The surface this binder covers belongs to a colicin D domain-containing protein from Enterobacterales, and it spans a helical stretch, neighbouring strands and the loops around them. The binder, a 92-residue minibinder, lays its second helix across this surface, with its first helix at one edge.

Target, possibly one domain of the full protein: VIFVISDTKKNRETLTKFRDAIEEHLSDKDTVEKGTYRREKGSKVYFNPNTMNVVIIKSNGEFLSGWKINPDADNGRIYLETGEL

Starting binder: SRSFEEQVEEIIPDAREFLREVRRAIDTVSDEIIEEFIDMLTLLIAYLNYLIDQLEQQGNRGNETLIRSLKSNRREARQLLSALRRKRRRRQ

Structure prediction before any mutation:
Amino acid sequence: VIFVISDTKKNRETLTKFRDAIEEHLSDKDTVEKGTYRREKGSKVYFNPNTMNVVIIKSNGEFLSGWKINPDADNGRIYLETGEL
Amino acid sequence: SRSFEEQVEEIIPDAREFLREVRRAIDTVSDEIIEEFIDMLTLLIAYLNYLIDQLEQQGNRGNETLIRSLKSNRREARQLLSALRRKRRRRQ
């Protein structure tokens, strides 16, 4: 049986929801590979135009990071226009 | 209906509590629990990366304390993950 520390049950639920959200993003039919992430060579950037989220996956397949693109910010606009993160 | 920043403020102490639990248990964990902690810490670090990058993307100066706290949690999570991976190798 997997040990569950009662004081951390909320943390497990939060982390599970986060993982599920990443998987839903990556499996969504509207999510496309778009652009590059200069801070991690060989990584792939997966963008969903409906949610405006990006998810960055390392070359070894591991999740690196993600965030919601703000089209009103300079860096968000640049990404949408050029693909450069 | 809570703002993103308010959600982060709630997450910080929750993550810190989890990290304290891992630290308290690290010397006595079974092999099964070691794997569970490694999985949870790996996800937690990814989640902390997400929160930090989201806040940094916003550029709001009011987020500096939140970002510093998240980075502190991430640093401890990385330390515990490294220790657990070393413990797992010794048991293999």

Every structure and outcome here comes from prediction, and no binding has been measured. Each mutant carries swaps in the binder and is compared with the parent, the best design so far.

Q: In which direction does E36L shift predicted affinity?

A: Downward, so the parent stays. Binder Glu36, on the second helix, packs against target Arg12 and forms a salt bridge with it. Leucine only grazes that arginine, and the binder shifts. Losing the charge pair is the likely cost.

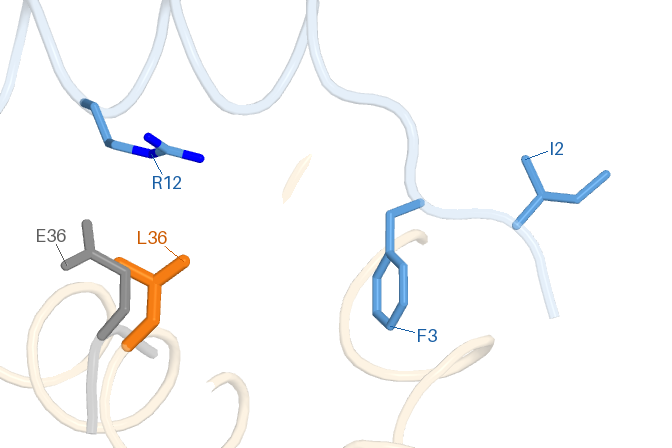
E36L near target Ile2, Phe3 and Arg12, with the old side chain gray, the new one orange and target residues blue. In every panel, a dashed line is a polar contact in that particular model; the text follows the consensus of the predictions, so the two can differ.

Q: Do M40D and Y50E together help or hurt?

A: They hurt predicted binding and are dropped. On the second helix, Met40 rests against target Arg12, and Tyr50 against target Phe18 and Gly66. The mutant has no reliable placement. Burying acids where greasy side chains sat is probably costly, though we cannot divide the blame.

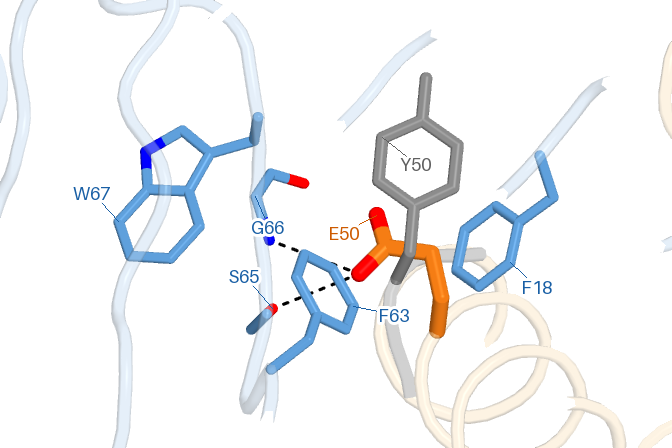
Y50E with target Phe18, Phe63, Ser65, Gly66 and Trp67.

Q: What do Y47Q and Y50W do to complex formation?

A: It is predicted to be strongly favoured, and this mutant becomes the parent. Gln47 keeps the tyrosine's contacts with target Leu15 and Phe18 but gives up Thr14. Trp50 keeps target Phe18 and Gly66 while also reaching Ile22, Asn53, Val55, Phe63 and Trp67. Binder Asn49 gains packing against target Ser65. The larger ring plausibly fills a mostly hydrophobic pocket, but neither swap is tested alone.

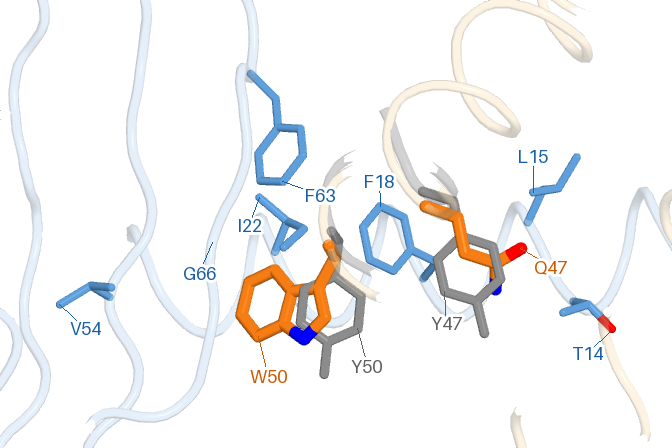
Y50W and Y47Q among target Thr14, Leu15, Phe18, Ile22, Val54, Phe63 and Gly66.

Q: Is binding enhanced by E21R with E36N?

A: No, predicted binding is greatly diminished, and the parent stands. Glu21, on the first helix, sits beside the like-charged target Asp7, so arginine might seem a natural partner. But Asn36 cannot keep the salt bridge to target Arg12, and the mutant finds no dependable pose. That loss may outweigh any benefit, or Arg21 may itself fit badly.

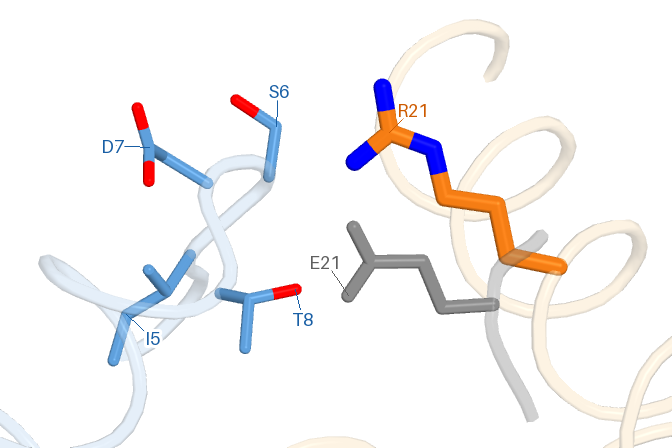
E21R beside target Ile5, Ser6, Asp7 and Thr8.

Q: Which way does M40L move affinity?

A: Sharply downward in the prediction, so we keep methionine. Met40 lies against target Thr8, Asn11 and Arg12, whereas leucine meets Arg12 and Leu15 in a different binding pose. Both are hydrophobic, so shape seems to matter: a flexible, unbranched chain may settle where a branched one cannot.

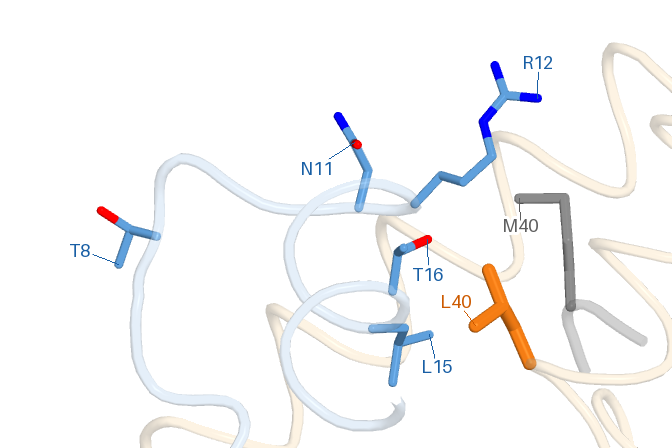
M40L with target Thr8, Asn11, Arg12, Leu15 and Thr16.

Q: Does pairing F18L with Q47M help or hurt?

A: It hurts predicted binding badly and is set aside. On the first helix, Leu18 keeps the phenylalanine's contact with target Asn11 but loses Thr8. Met47 adds target Thr14 to Leu15 and Phe18. The binder shifts, and its Ile11, Leu43 and Trp50 gain contacts, but Asp14 loses its salt bridge to target Lys10 and Met40 leaves target Asn11. The new packing apparently fails to compensate.

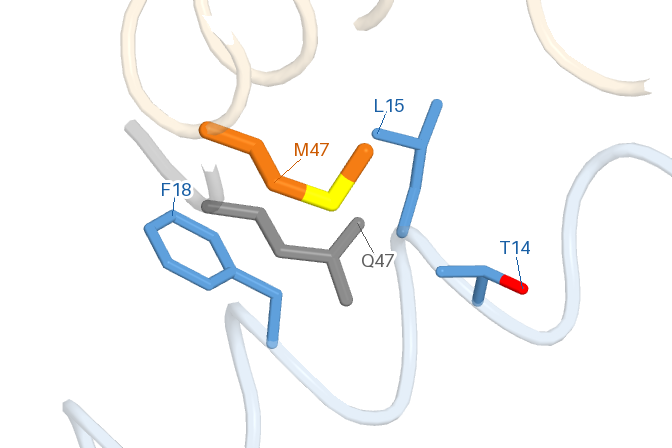
Q47M against target Thr14, Leu15 and Phe18.

Q: How does complex formation respond to E17N with A25V?

A: It is predicted to be strongly disfavoured, and neither swap is kept. Both lie on the first helix, Glu17 near target Asp7 and Ala25 against target Phe3. The mutant cannot be placed with confidence, despite removing a like-charge pairing. The contacts do not explain this, although asparagine and valine both suit helices less well than the residues they replace.

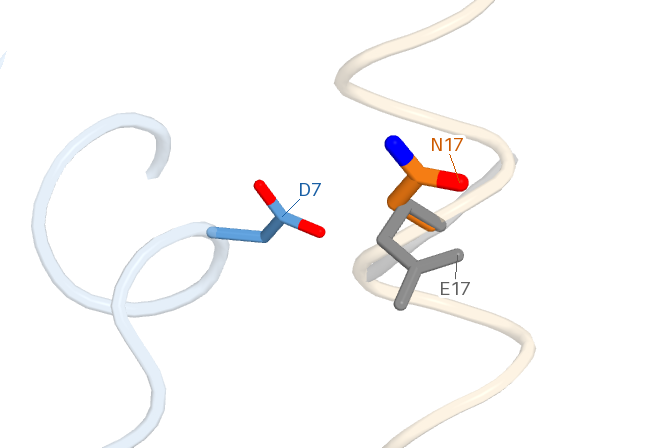
E17N near target Asp7, with the mutant laid onto the parent's pose.

Q: Do F18Y and E21P enhance binding?

A: No, the modelled binding is much diminished, and the parent stays. Tyr18 holds target Asn11 but loses Thr8, while Pro21 leaves target Asp7 and just brushes Val4. Binder Glu17 also leaves Asp7, and Met40 loses target Asn11 and Arg12. Proline lacks the backbone hydrogen a helix relies on, so it may distort this edge of the interface.

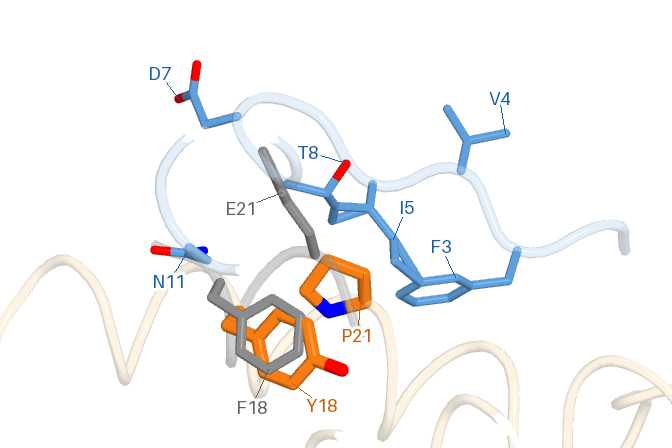
E21P and F18Y with target Phe3, Val4, Ile5, Asp7, Thr8 and Asn11.

Q: In which direction does A46W shift affinity?

A: Upward; affinity likely rises, and we have a new parent. Ala46, on the second helix, touches only target Phe63. Tryptophan keeps that contact and extends to Glu62. This swap stands alone and earns the credit, probably by covering surface that a methyl group leaves open.

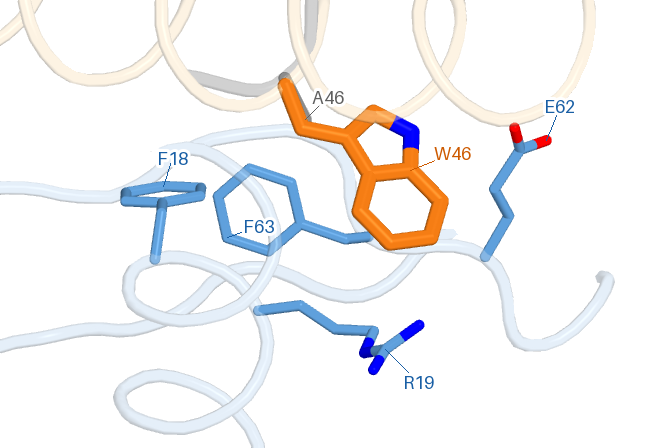
A46W with target Phe18, Arg19, Glu62 and Phe63.

Q: Do N49S and Q54Y help or hurt?

A: Together they hurt predicted binding severely and are discarded. Asn49 hydrogen-bonds to target Ser65 and the backbone of Leu64. Gln54, further along the second helix, lies on target Trp67 and bonds to the backbone of Lys68. No trustworthy pose emerges for the mutant. Both amides along this target strand change at once, so this pair cannot tell us which matters.

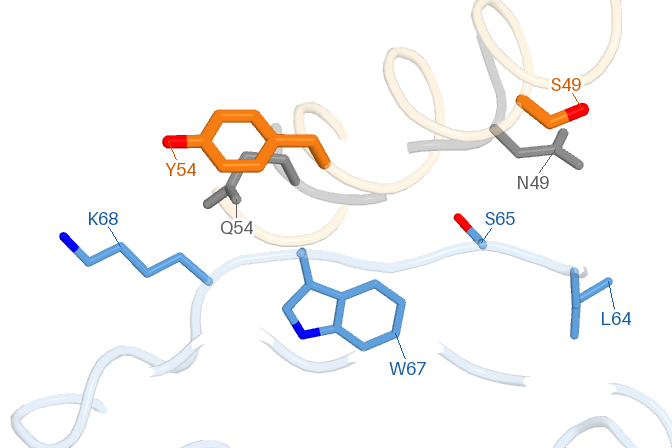
N49S and Q54Y along target Leu64, Ser65, Trp67 and Lys68.

Q: What do F18L and Q57N mean for complex formation?

A: It is predicted to be favoured, and both pass into the parent. Binder Phe18 now only skims target Asn11, and leucine skims Asn11 and Leu15. Asn57, on the second helix, keeps the packing on target Trp67 and a hydrogen bond to Asn75, losing the backbone one. Binder Glu21 gains target Thr8, and Gln58 gains a backbone hydrogen bond to target Asn70.

The gain may come from this resettling. Since F18L also appears in a losing pair, its effect seems to depend on its company.

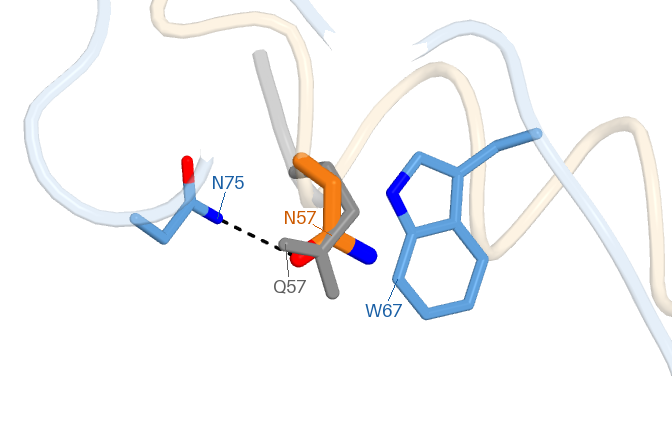
Q57N beside target Trp67 and Asn75.

Q: Is binding enhanced by A25T?

A: No, predicted binding is essentially unaltered, and alanine stays. In this parent, position 25 has no lasting contact with the target, and threonine makes none either. Binder Glu21 loses target Thr8 at no evident cost.

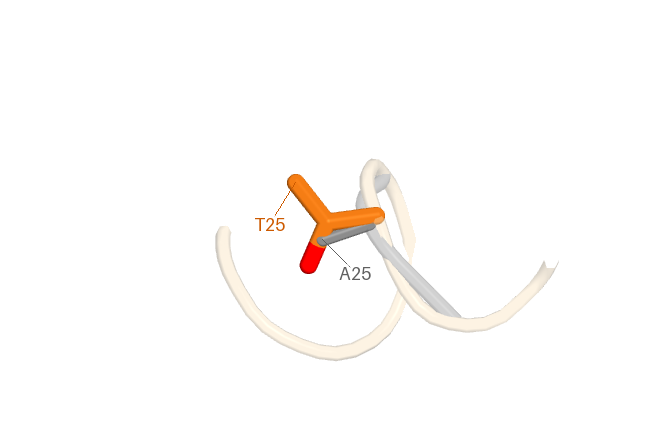
A25T, with no target residue close enough to draw.

Q: Which way does I33E shift affinity?

A: Neither way; affinity is likely unchanged, and the parent stays. At position 33 on the second helix, neither residue engages the target consistently, so even a large change in chemistry has little to act on.

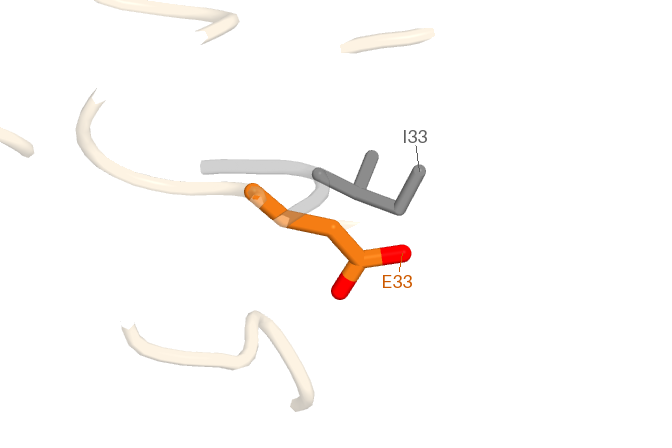
I33E, with no target residue near enough to show.

Q: Does N49S alone help or hurt?

A: Neither, by prediction, so asparagine remains. Serine keeps the backbone hydrogen bond to target Ser65 but loses the packing there and the bond to Leu64. Binder Asp14 also loses its salt bridge to target Lys10. These contacts look dispensable here, which casts suspicion on Q54Y in the earlier pair, although the parent has since changed.

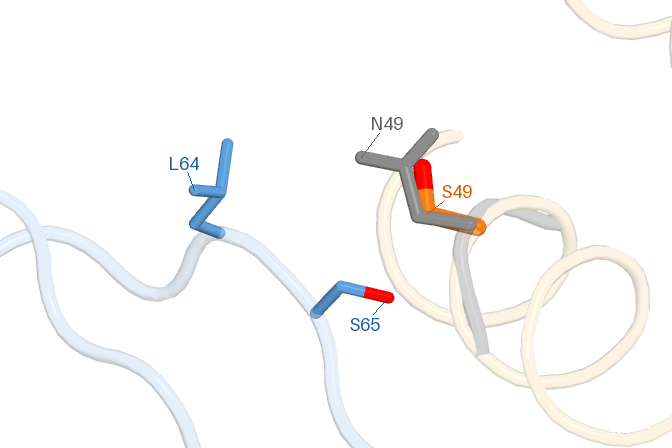
N49S next to target Leu64 and Ser65.

Q: How do D14G and Q47R affect complex formation?

A: It is predicted to be disfavoured, and both are dropped. Gly14, on the first helix, keeps the backbone hydrogen bond to target Asn11 but loses the packing and salt bridge with Lys10. Arg47 touches target Leu15 and Phe18, as glutamine does. We have just seen that bridge lost harmlessly, so glycine's flexibility or a charge beside hydrophobic residues may be the greater problem.

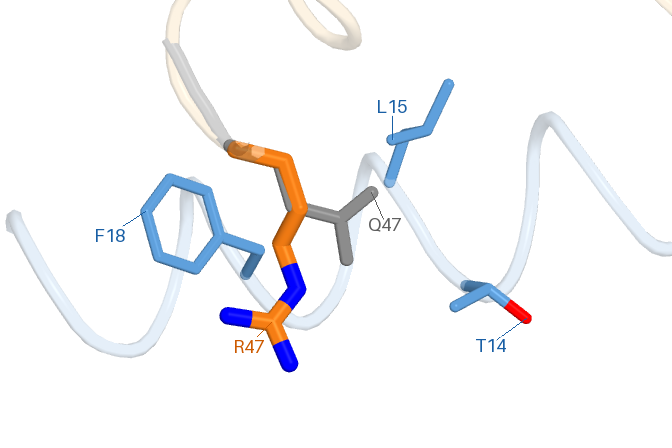
Q47R against target Thr14, Leu15 and Phe18.

Q: Do I33E and D39E enhance binding?

A: No, modelled binding is about the same, and the parent stands. Position 33 still has no steady partner. On the same helix, Glu39 forms salt bridges with target Arg12 and Arg19 that the shorter aspartate does not, while binder Glu21 loses target Thr8. Exposed charge pairs compete with water, which may limit their worth.

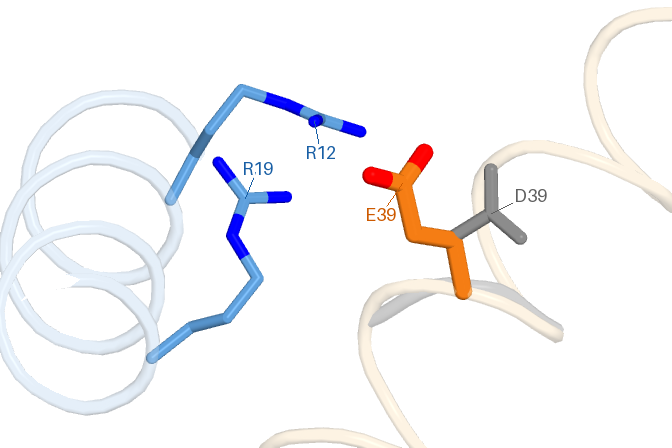
D39E with target Arg12 and Arg19.

Q: In which direction does D39E alone move affinity?

A: Neither; expected affinity holds level, and aspartate stays. Glutamate again reaches the target, this time bridging only to Arg19. A new salt bridge need not improve a design.

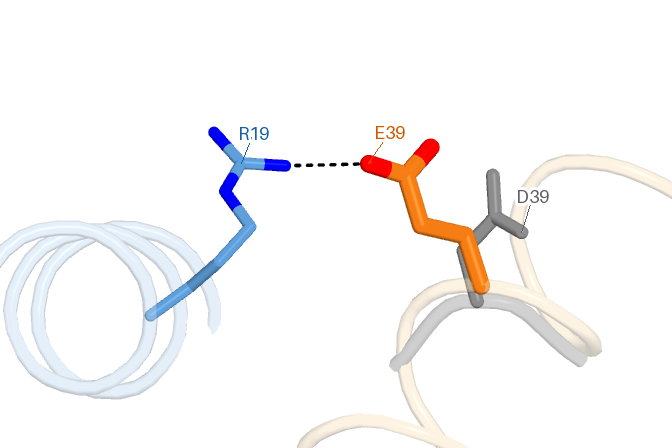
D39E beside target Arg19.

Q: Do T28R and I33E help or hurt?

A: Neither, in the prediction, and they are not kept. Position 28 lies in a binder loop, and like position 33 it makes no regular target contact before or after. Both seem too peripheral to matter much.

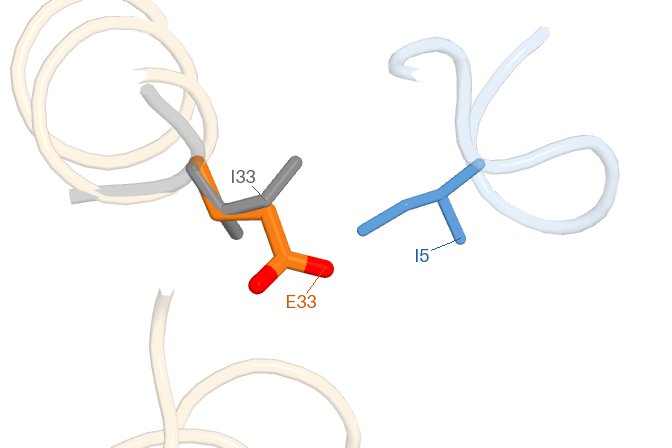
I33E near target Ile5.

Q: What happens to complex formation with E21L and L43S?

A: It is predicted to be strongly disfavoured, so the parent is retained. Leu21 loses the glutamate's contact with target Thr8. On the second helix, Leu43 spans target Leu15 and Arg19, while serine reaches only Leu15. The binder shifts, Asp14 loses its bonds to target Lys10 and Asn11, and Met40 leaves Asn11. Other mutants shed the Thr8 contact harmlessly, so lost bulk at 43 is a reasonable, unproven suspect.

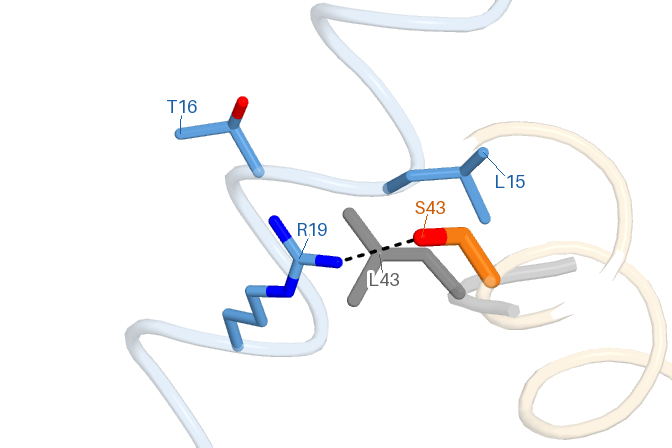
L43S with target Leu15, Thr16 and Arg19.

The best design carries F18L, A46W, Y47Q, Y50W and Q57N. It is predicted to bind far better than the start, with a confidently modelled interface.

Final binder: SRSFEEQVEEIIPDARELLREVRRAIDTVSDEIIEEFIDMLTLLIWQLNWLIDQLENQGNRGNETLIRSLKSNRREARQLLSALRRKRRRRQ

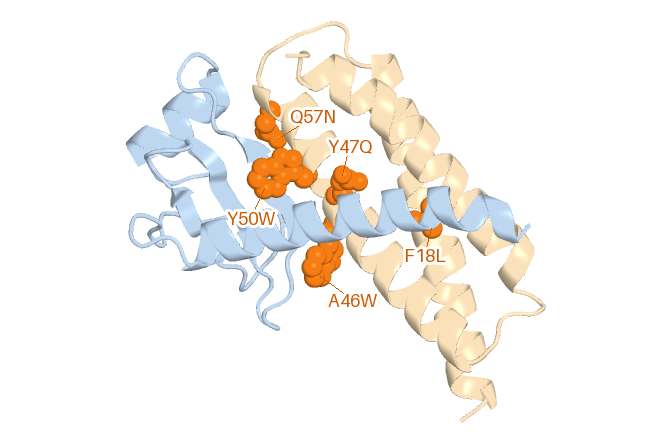
The final complex, with the target pale blue, the binder pale orange and side chains that differ from the start as orange spheres.

So what does this target want? The predictions favour a helix with large aromatics at its centre: Trp50 among target Phe18, Ile22, Val55, Phe63 and Trp67, and Trp46 over target Glu62 and Phe63. Nearby they favour neutral Gln47 and hydrophobic Leu43 against target Leu15, flexible Met40 along target Thr8, Asn11 and Arg12, and acidic Glu36 facing that arginine. At the other end, polar Asp53, Gln54 and Asn57 lie on target Trp67 and hydrogen-bond to Ser65, the Lys68 backbone and Asn75, respectively. Position 49 also tolerates serine.

The clearest things to avoid are leucine at 36 or 40. Judging from paired swaps, the predictions also discourage charges at 40, 47 and 50, a small polar residue at 43, tyrosine at 54, and glycine or proline in the first helix. Added charges at 28, 33 or reaching out from 39 bring no predicted gain.